# Exploring a minibinder against ArdA

The target is the antirestriction protein ArdA from Paenibacillus flagellatus.

Target sequence: MVEIKVYISNLAKYNDGELVGDWITLPTDSEILESFIEKILGEDDEYAIHDYEAFFSIYEFDNPYKLNELLQQLKSYDSRLIQSLFYNLSSLEDVLRVLGSGEYSCYYDMESMQDVGL

Starting binder: MSKKEKEKRAKAERRAIIKRLRAIADEFVEDILASGLSREEKIAEIEAAMVELTERFLEFLKGFSEEIQAEFYENWEARARIQKRRIEGKLLR

Folding the sequences together gives this model.
């Protein structure tokens, strides 16, 4: 199972020189994520991902709800398989597409090939 | 100067400082993107960029009051890490 951590920041506070935010582990229940972000925002309306612990890079304005949905769909798969496919495909959407199609056995046979080694 | 006026000025200064920090980071993103580096080479360049970003930002910060400087020094590790993650997110996707 793949889990990541993201730090969600109140962007209005950040731009005013304050560091207001907290860590959450994804995937999580969508209502929990929504309540978590609402608590961080209070009366403000903009947030950003200012930090993360993940095997892939996350942009500050990536959508945490979309990321959560992708990770929810990936949670039943082996983390080694997900990471192996990611090294070859470099996209979680493509990893999910390949897993859904059942074509991932071809990627296991690529173990003697170089991973994406950039 | 009234308490309200001092607070407004400090808020404006903090906004300017944050804007400058982000602008310096954006310059490094642009330079690294233009260089055509491999992923591994980009990771190394990001580490070097963070050293230079820190030096440039701290020099810029010297133009502000000691109270403002101390505020940013106290939380610098967190602020630098935010910019590093921002740079990584743009370059290593």
């Amino acid at each position: 199972m793949v889990e990541i951590k993201v730090y969600i920041s109140n962007l209005a506070k950040y731009n005013d020189g304050e560091l207001v935010g907290d860590w959450i582990t994804l995937p999580t229940d969508s209502e929990i994520l929504e309540s978590f972000i609402e608590k961080i925002l209070g009366e403000d309306d903009e947030y950003a991902i200012h930090d993360y612990e993940a095997f892939f890079s996350i942009y500050e304005f990536d959508n945490p709800y979309k990321l959560n949905e992708l990770l929810q769909q990936l949670k039943s798969y082996d983390s080694r398989l997900i990471q192996s496919l990611f090294y070859n495909l470099s996209s979680l959407e493509d990893v999910l597409r390949v897993l859904g199609s059942g074509e991932y056995s071809c990627y296991y046979d690529m173990e003697s090939m170089q991973d994406v080694g950039l | 100067m009234s308490k309200k006026e001092k607070e407004k000025r400090a808020k404006a200064e903090r906004r300017a400082i944050i804007k400058r920090l982000r602008a310096i980071a954006d310059e490094f993103v642009e330079d690294i993107l233009a260089s055509g580096l491999s992923r591994e080479e980009k990771i190394a360049e990001i580490e070097a960029a963070m050293v230079e970003l820190t030096e440039r930002f701290l020099e810029f910060l010297k133009g502000f009051s000691e109270e403002i400087q101390a505020e940013f020094y106290e939380n610098w590790e967190a602020r630098a890490r935010i910019q590093k993650r921002r740079i990584e997110g743009k370059l290593l996707r």

All structures and binding effects here are computed, not measured.

## R20T and A78Q

Problem: Are the binder replacements R20T and A78Q favourable for binding?

Solution: Yes, they are predicted to be favourable. In helix 3, A78 only grazes target L19, whereas the longer, polar glutamine rests against it and hydrogen-bonds to target Y7. Position 20 in helix 1 makes no lasting contact either way, so Q78 is the likelier contributor, though it is not tested alone. Binder K11 loses its salt bridge to target D16. This mutant becomes the incumbent, the design to build on.

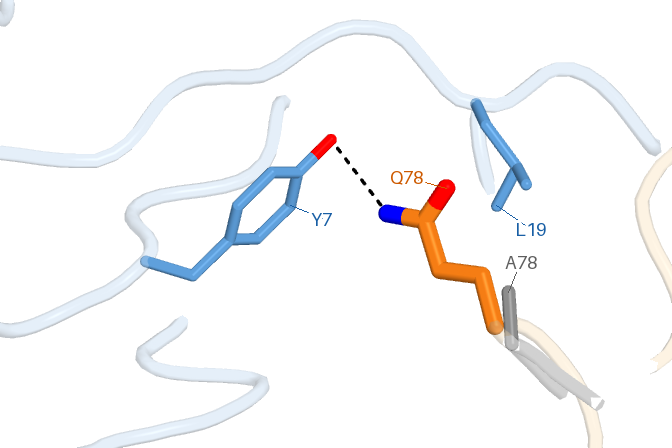
A78Q beside target Y7 and L19, with the old side chain gray, the new one orange and target residues blue. Each close-up shows one of several predicted models, with close polar atoms joined by dashes; the discussion ignores those that don't recur across predictions.

## E71D and R81K

Problem: Evaluate E71D with R81K: better binder, worse binder, or equivalent?

Solution: A far worse predicted binder, so the incumbent stays. In helix 3, position 71 has no stable contact before or after, and K81 keeps arginine's packing and salt bridge with target D51. Binder K11 even regains target D16. The contacts do not explain the drop.

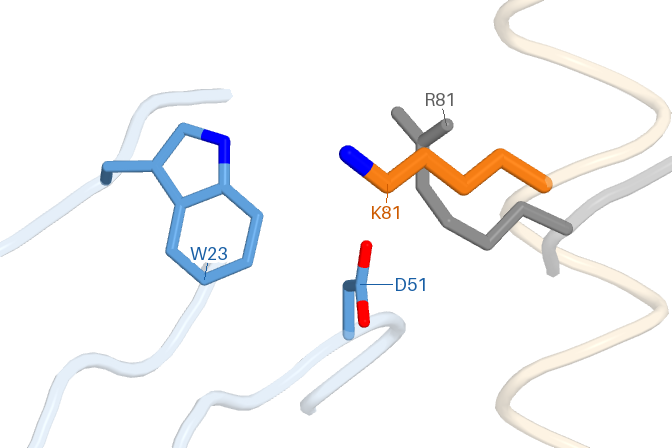
R81K beside target W23 and D51.

## R86H and L92W

Problem: If the incumbent acquires R86H and L92W, which way does binding move?

Solution: Upward, the prediction says, and both helix 3 replacements carry forward. H86 gives up arginine's salt bridge to target E60, while the larger W92 brushes target Y59 as well as the S57 that leucine reaches. The bridge seems dispensable, but such light contacts hardly explain the gain.

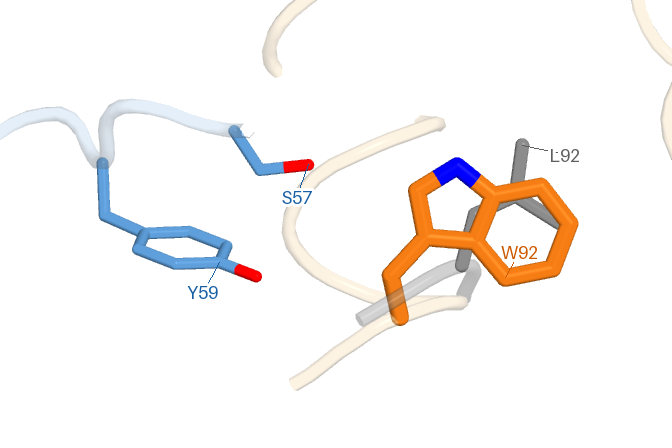
L92W beside target S57 and Y59.

## I82N and R93N

Problem: Judge the I82N and R93N mutant: does binding drop?

Solution: Yes, predicted binding drops steeply, and the incumbent stands. I82 in helix 3 nestles against target Y14 and H50, and R93 in the terminal loop lies against target Y59. Small, polar asparagines probably suit these rings poorly, though the mutant has no reliable pose to inspect.

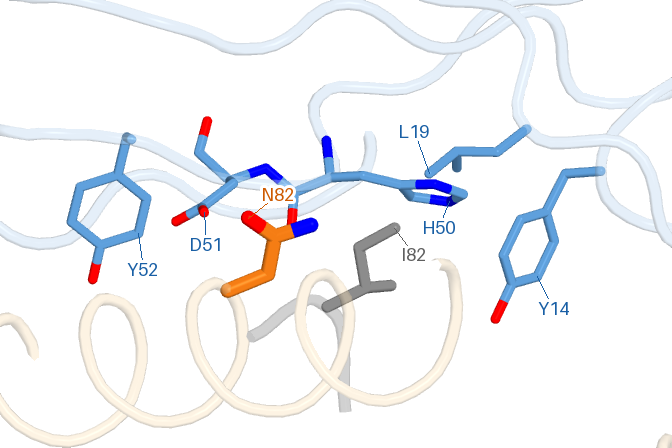
I82N laid onto the incumbent's pose, near target Y14, L19, H50, D51 and Y52.

## R14E and R79A

Problem: Could you say whether R14E with R79A favours binding?

Solution: No, the pair is predicted to be strongly unfavourable and is discarded. Its placement is uncertain. In helix 3, alanine cannot reproduce R79's side-chain hydrogen bond to the target G17 backbone, and offers target L19 less surface. In helix 1, R14 skims target D16 and G17, where glutamate might meet charge repulsion.

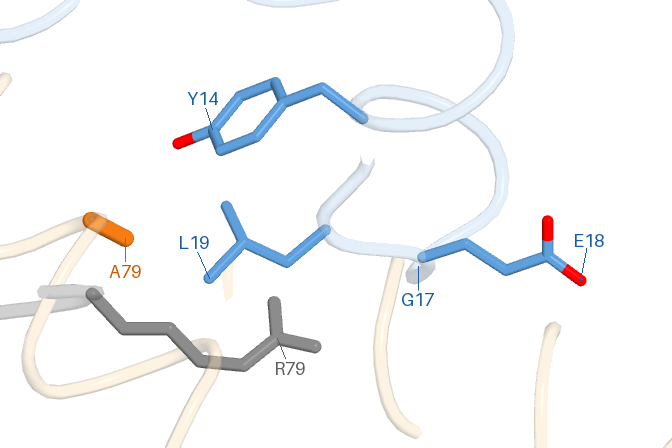
R79A beside target Y14, G17, E18 and L19.

## N75V and R85A

Problem: Is the N75V and R85A mutant better, worse, or equivalent?

Solution: Far worse in the prediction, with no dependable pose, so neither is kept. In the incumbent's helix 3, N75 leans on target L19, while R85 packs against target D51 and Y52, pairing with the former's charge and hydrogen-bonding to the latter's backbone. Alanine lacks that reach and charge, a plausible cause.

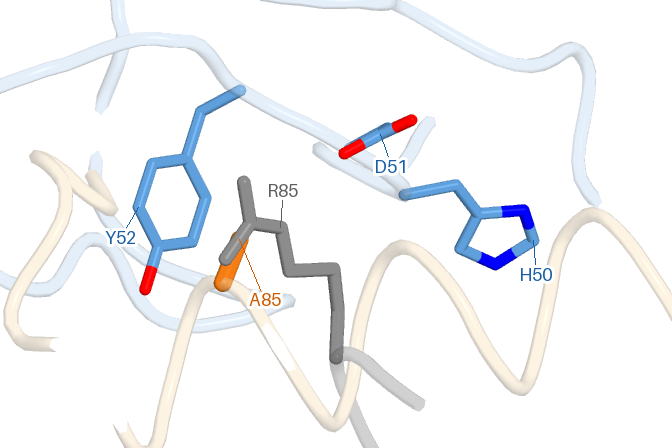
R85A laid onto the incumbent's pose, near target H50, D51 and Y52.

## R79I and Q83R

Problem: Suppose the incumbent takes on R79I and Q83R: where does binding go?

Solution: Sharply downward, as modelled, and the incumbent remains. Both sit in helix 3. Isoleucine's side chain cannot replace R79's hydrogen bond to target G17, and arginine may be too long to preserve Q83's bond to target Y14. Without a trustworthy pose, both explanations are tentative.

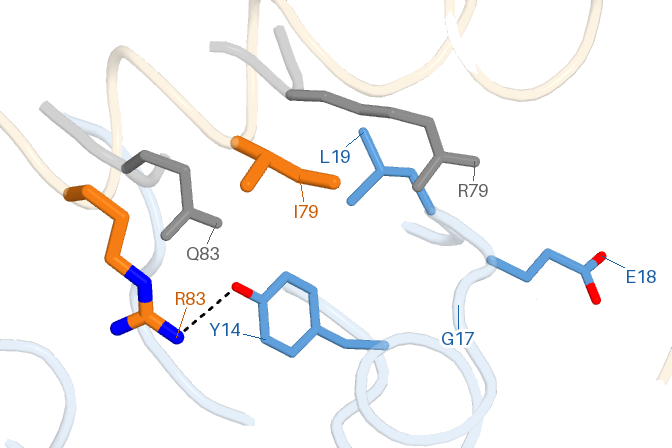
R79I and Q83R beside target Y14, G17, E18 and L19.

## I18H and Q78F

Problem: Does binding drop with I18H and Q78F?

Solution: Yes, computed binding falls heavily, and both are rejected. H18 in helix 1 keeps isoleucine's contacts with target Y14 and G17 and adds a hydrogen bond to the Y14 backbone. F78 still meets target Y7 and L19, but forfeits the hydrogen bonds that the incumbent's Q78 makes to target W23 and D51. This patch may need a polar tip as well as packing.

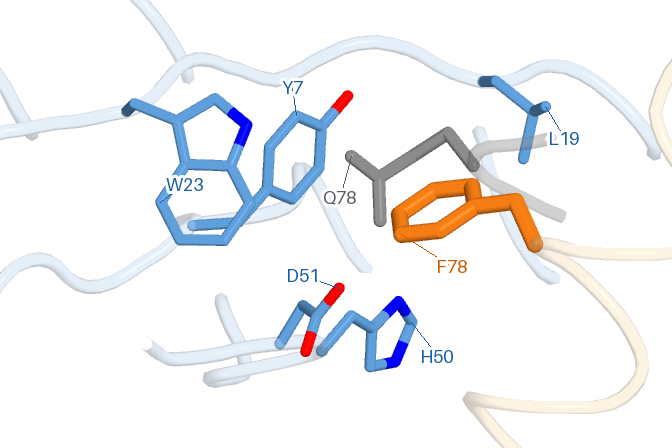
Q78F among target Y7, L19, W23, H50 and D51.

## R14N and R93W

Problem: Would R14N with R93W be a favourable change?

Solution: No, it is predicted to be very unfavourable, leaving the incumbent in place. Asparagine may fall short of target D16 and G17, which R14 brushes, and tryptophan puts a rigid ring where flexible R93 meets target Y59. No convincing pose emerges, so the cause stays open.

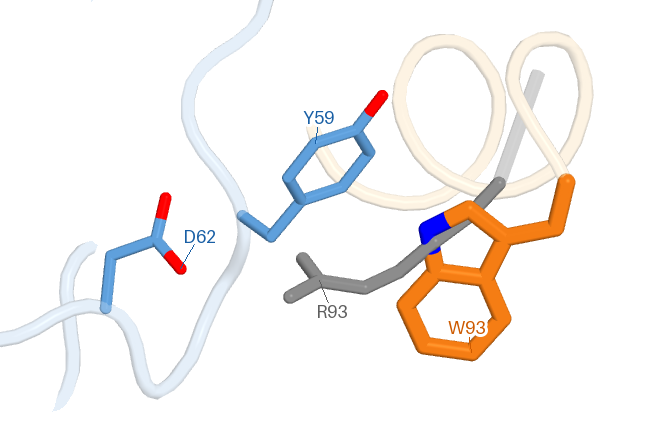
R93W laid onto the incumbent's pose, near target Y59 and D62.

## F72S and I82F

Problem: Evaluate F72S with I82F: better, worse, or equivalent?

Solution: A much worse predicted binder, which is set aside. In helix 3, S72 loses phenylalanine's faint contact with target G17. F82 leaves target Y14, keeps H50 and spreads across D51, Y52, Y59 and E60. The binder shifts, and its Q78 loses its hydrogen bonds, suggesting that the ring is too bulky for isoleucine's niche.

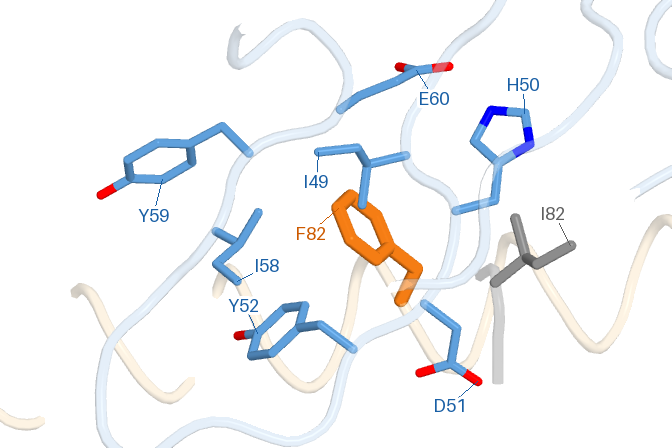
I82F among target residues including H50, D51, Y52, Y59 and E60.

## E66P and F72Y

Problem: If the incumbent acquires E66P and F72Y, in which direction does binding move?

Solution: Upward, by prediction, making this the new incumbent. Both lie in helix 3, where position 66 has no persistent contact either way. Tyrosine's added hydroxyl turns a glancing contact with target G17 into a hydrogen bond to its backbone. Binder R14 also settles against G17, and binder R85 gains a bond to target Y52. Either replacement could contribute.

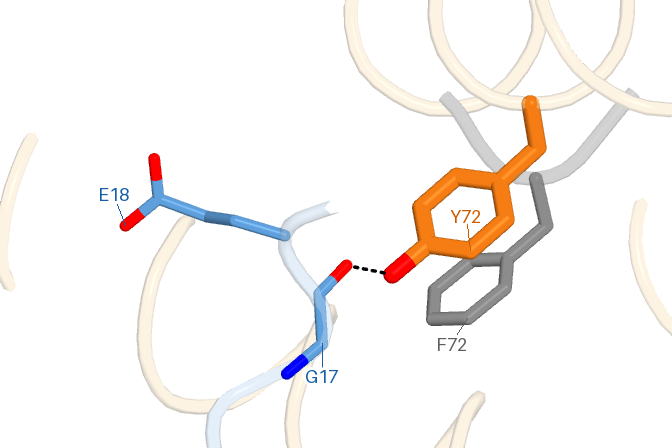
F72Y beside target G17 and E18.

## Y72L and R93L

Problem: Judge Y72L with R93L: does binding fall?

Solution: Yes, modelled binding plunges, and the incumbent holds. Leucine lacks the ring and the hydroxyl with which Y72 reaches target G17, and is shorter than R93, which rests on target Y59. The mutant cannot be placed confidently, so the blame is unresolved.

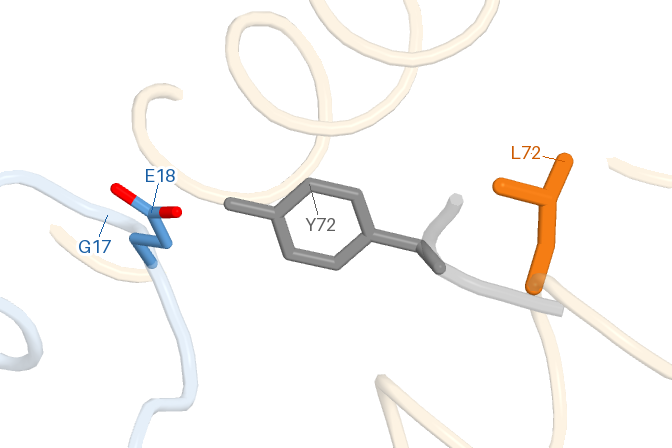
Y72L beside target G17 and E18.

## R81L and R93E

Problem: Could you say whether R81L and R93E are favourable?

Solution: No, they are computed to be highly unfavourable and are dropped. L81 still touches target D51, but loses arginine's packing on target W23 and its salt bridges to D51 and E53. E93 only skims target Y59, and binder Y72 loses its hydrogen bond. Leaving the acidic pair without R81's charge probably hurts.

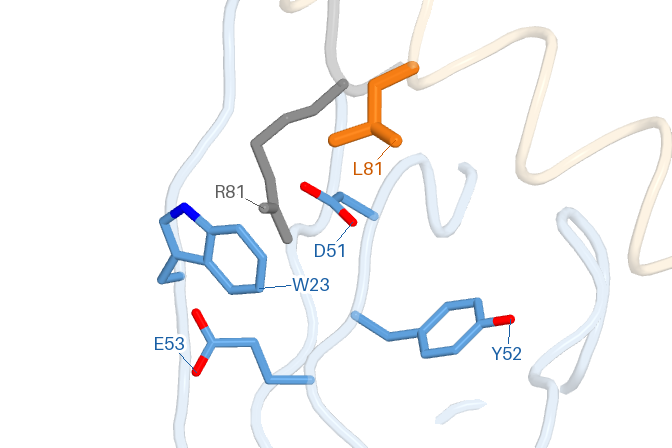
R81L beside target W23, D51, Y52 and E53.

## E71Q and R93L

Problem: Do E71Q and R93L give a better, worse, or equivalent binder?

Solution: About equivalent, as predicted, so the incumbent stays. Q71 loses glutamate's light touch on target G17 and E18. L93 trades packing on target Y59 for a bond from its own backbone to target S57, while binder W92 takes up Y59, perhaps compensating. Binder Y72's hydrogen bond also disappears, so neither it nor R93 seems essential.

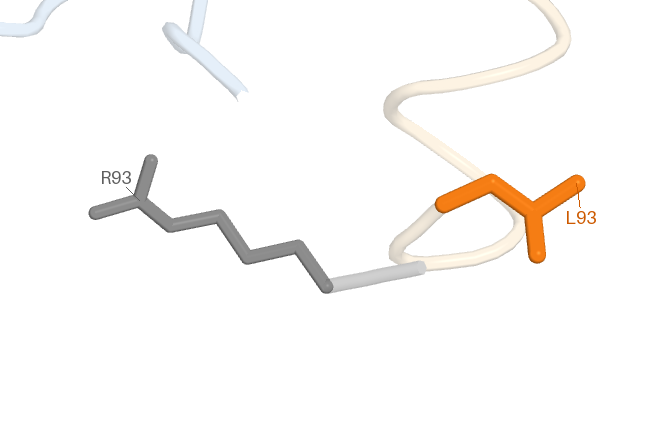
R93L with the old binder laid onto the new pose and no target residue near enough to draw.

## R14Q and N75D

Problem: With R14Q and N75D added, where would binding head?

Solution: Far downward, the prediction says, so neither carries forward. Glutamine removes R14's positive charge beside target G17 and E18, and aspartate adds a negative one where N75 meets hydrophobic target L19. Both may be poor matches for this acidic neighbourhood, although no reliable pose confirms it.

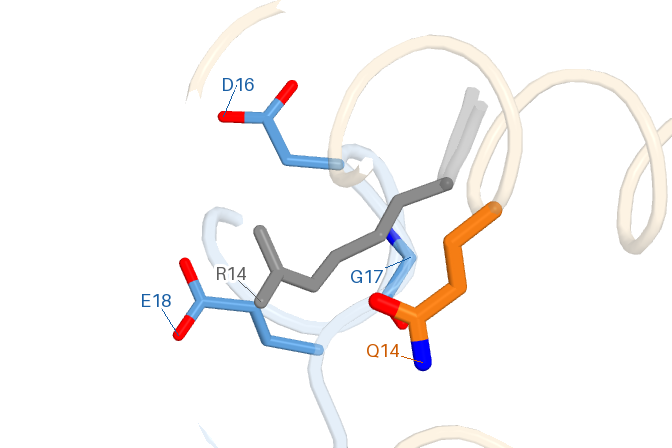
R14Q laid onto the incumbent's pose, near target D16, G17 and E18.

## I82Q and R93S

Problem: Judge the I82Q and R93S mutant: does binding drop?

Solution: Yes, predicted binding drops greatly, and the incumbent remains. S93 preserves contact with target Y59, but Q82 keeps only H50 from isoleucine's cluster of target Y7, Y14 and H50. Binder Q78 swaps its bonds to target W23 and D51 for one to Y7. Position 82 again appears to prefer a compact hydrophobic residue.

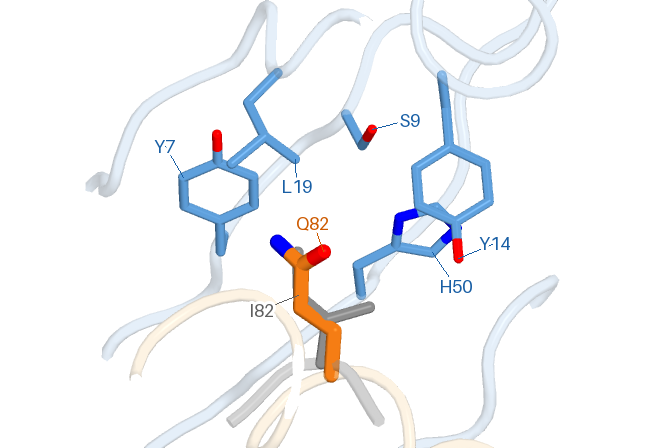
I82Q among target Y7, S9, Y14, L19 and H50.

## R22D and R79F

Problem: Is R22D with R79F favourable for binding?

Solution: No, it is predicted to be unfavourable and is not adopted. In helix 1, D22 packs against and hydrogen-bonds to target Y14, which arginine only grazes. F79 covers target Y14 and L19 but loses the bond to the G17 backbone, and binder Q78 loses its packing on target W23. These losses may outweigh the additions.

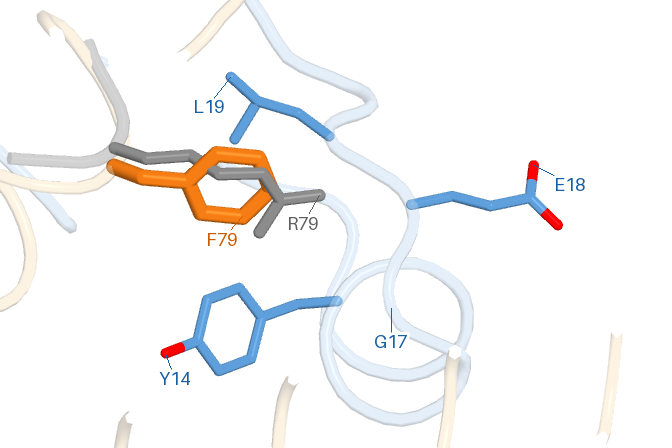
R79F beside target Y14, G17, E18 and L19.

## R79H and R85H

Problem: Evaluate R79H with R85H: better binder, worse binder, or equivalent?

Solution: A far worse binder, as computed, so the incumbent stands. H79 keeps target L19 but loses the G17 bond. H85 finds the backbones of target I49, I58 and E60 but gives up the D51 salt bridge. Shorter and mostly neutral, histidine seems a poor substitute for arginine here.

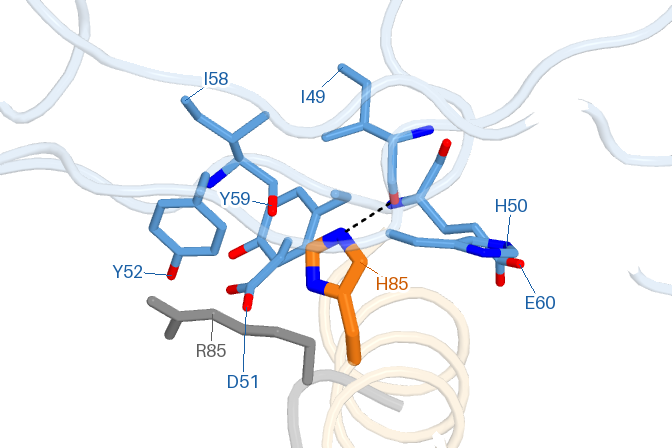
R85H among target residues including I49, D51, Y52, I58 and E60.

## What the target wants

The best design carries R20T, E66P, F72Y, A78Q, R86H and L92W. Its interface is confidently modelled, and it is predicted to bind far better than the start.

Final binder: MSKKEKEKRAKAERRAIIKTLRAIADEFVEDILASGLSREEKIAEIEAAMVELTERFLEFLKGFSPEIQAEYYENWEQRARIQKRHIEGKLWR

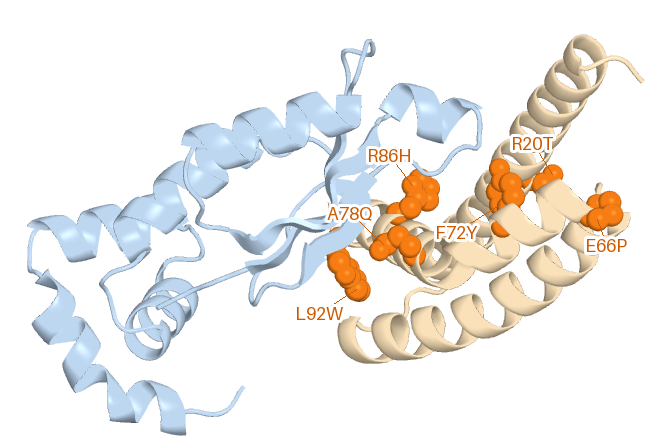
The final complex, with the target pale blue, the binder pale orange and the changed side chains as orange spheres.

Because replacements come in pairs, single-position preferences are inferences. The predictions favour an interface carried by binder helix 3, with compact, hydrophobic I82 against target Y7, Y14 and H50, and polar Q78 bonding to target W23 and D51. They favour long, positive arginines at binder positions 81 and 85 near target D51, and at 79 for the target G17 backbone. Binder N75, Q83 and aromatic Y72 support this core, along with R14, R15 and I18 from helix 1.

The predictions discourage polar or bulky residues at binder position 82, a nonpolar ring at 78, and removing the arginines at 14, 79, 81 or 85. Binder positions 86 and 93 look more tolerant. Extra contacts elsewhere do not appear to make up for disturbing the core.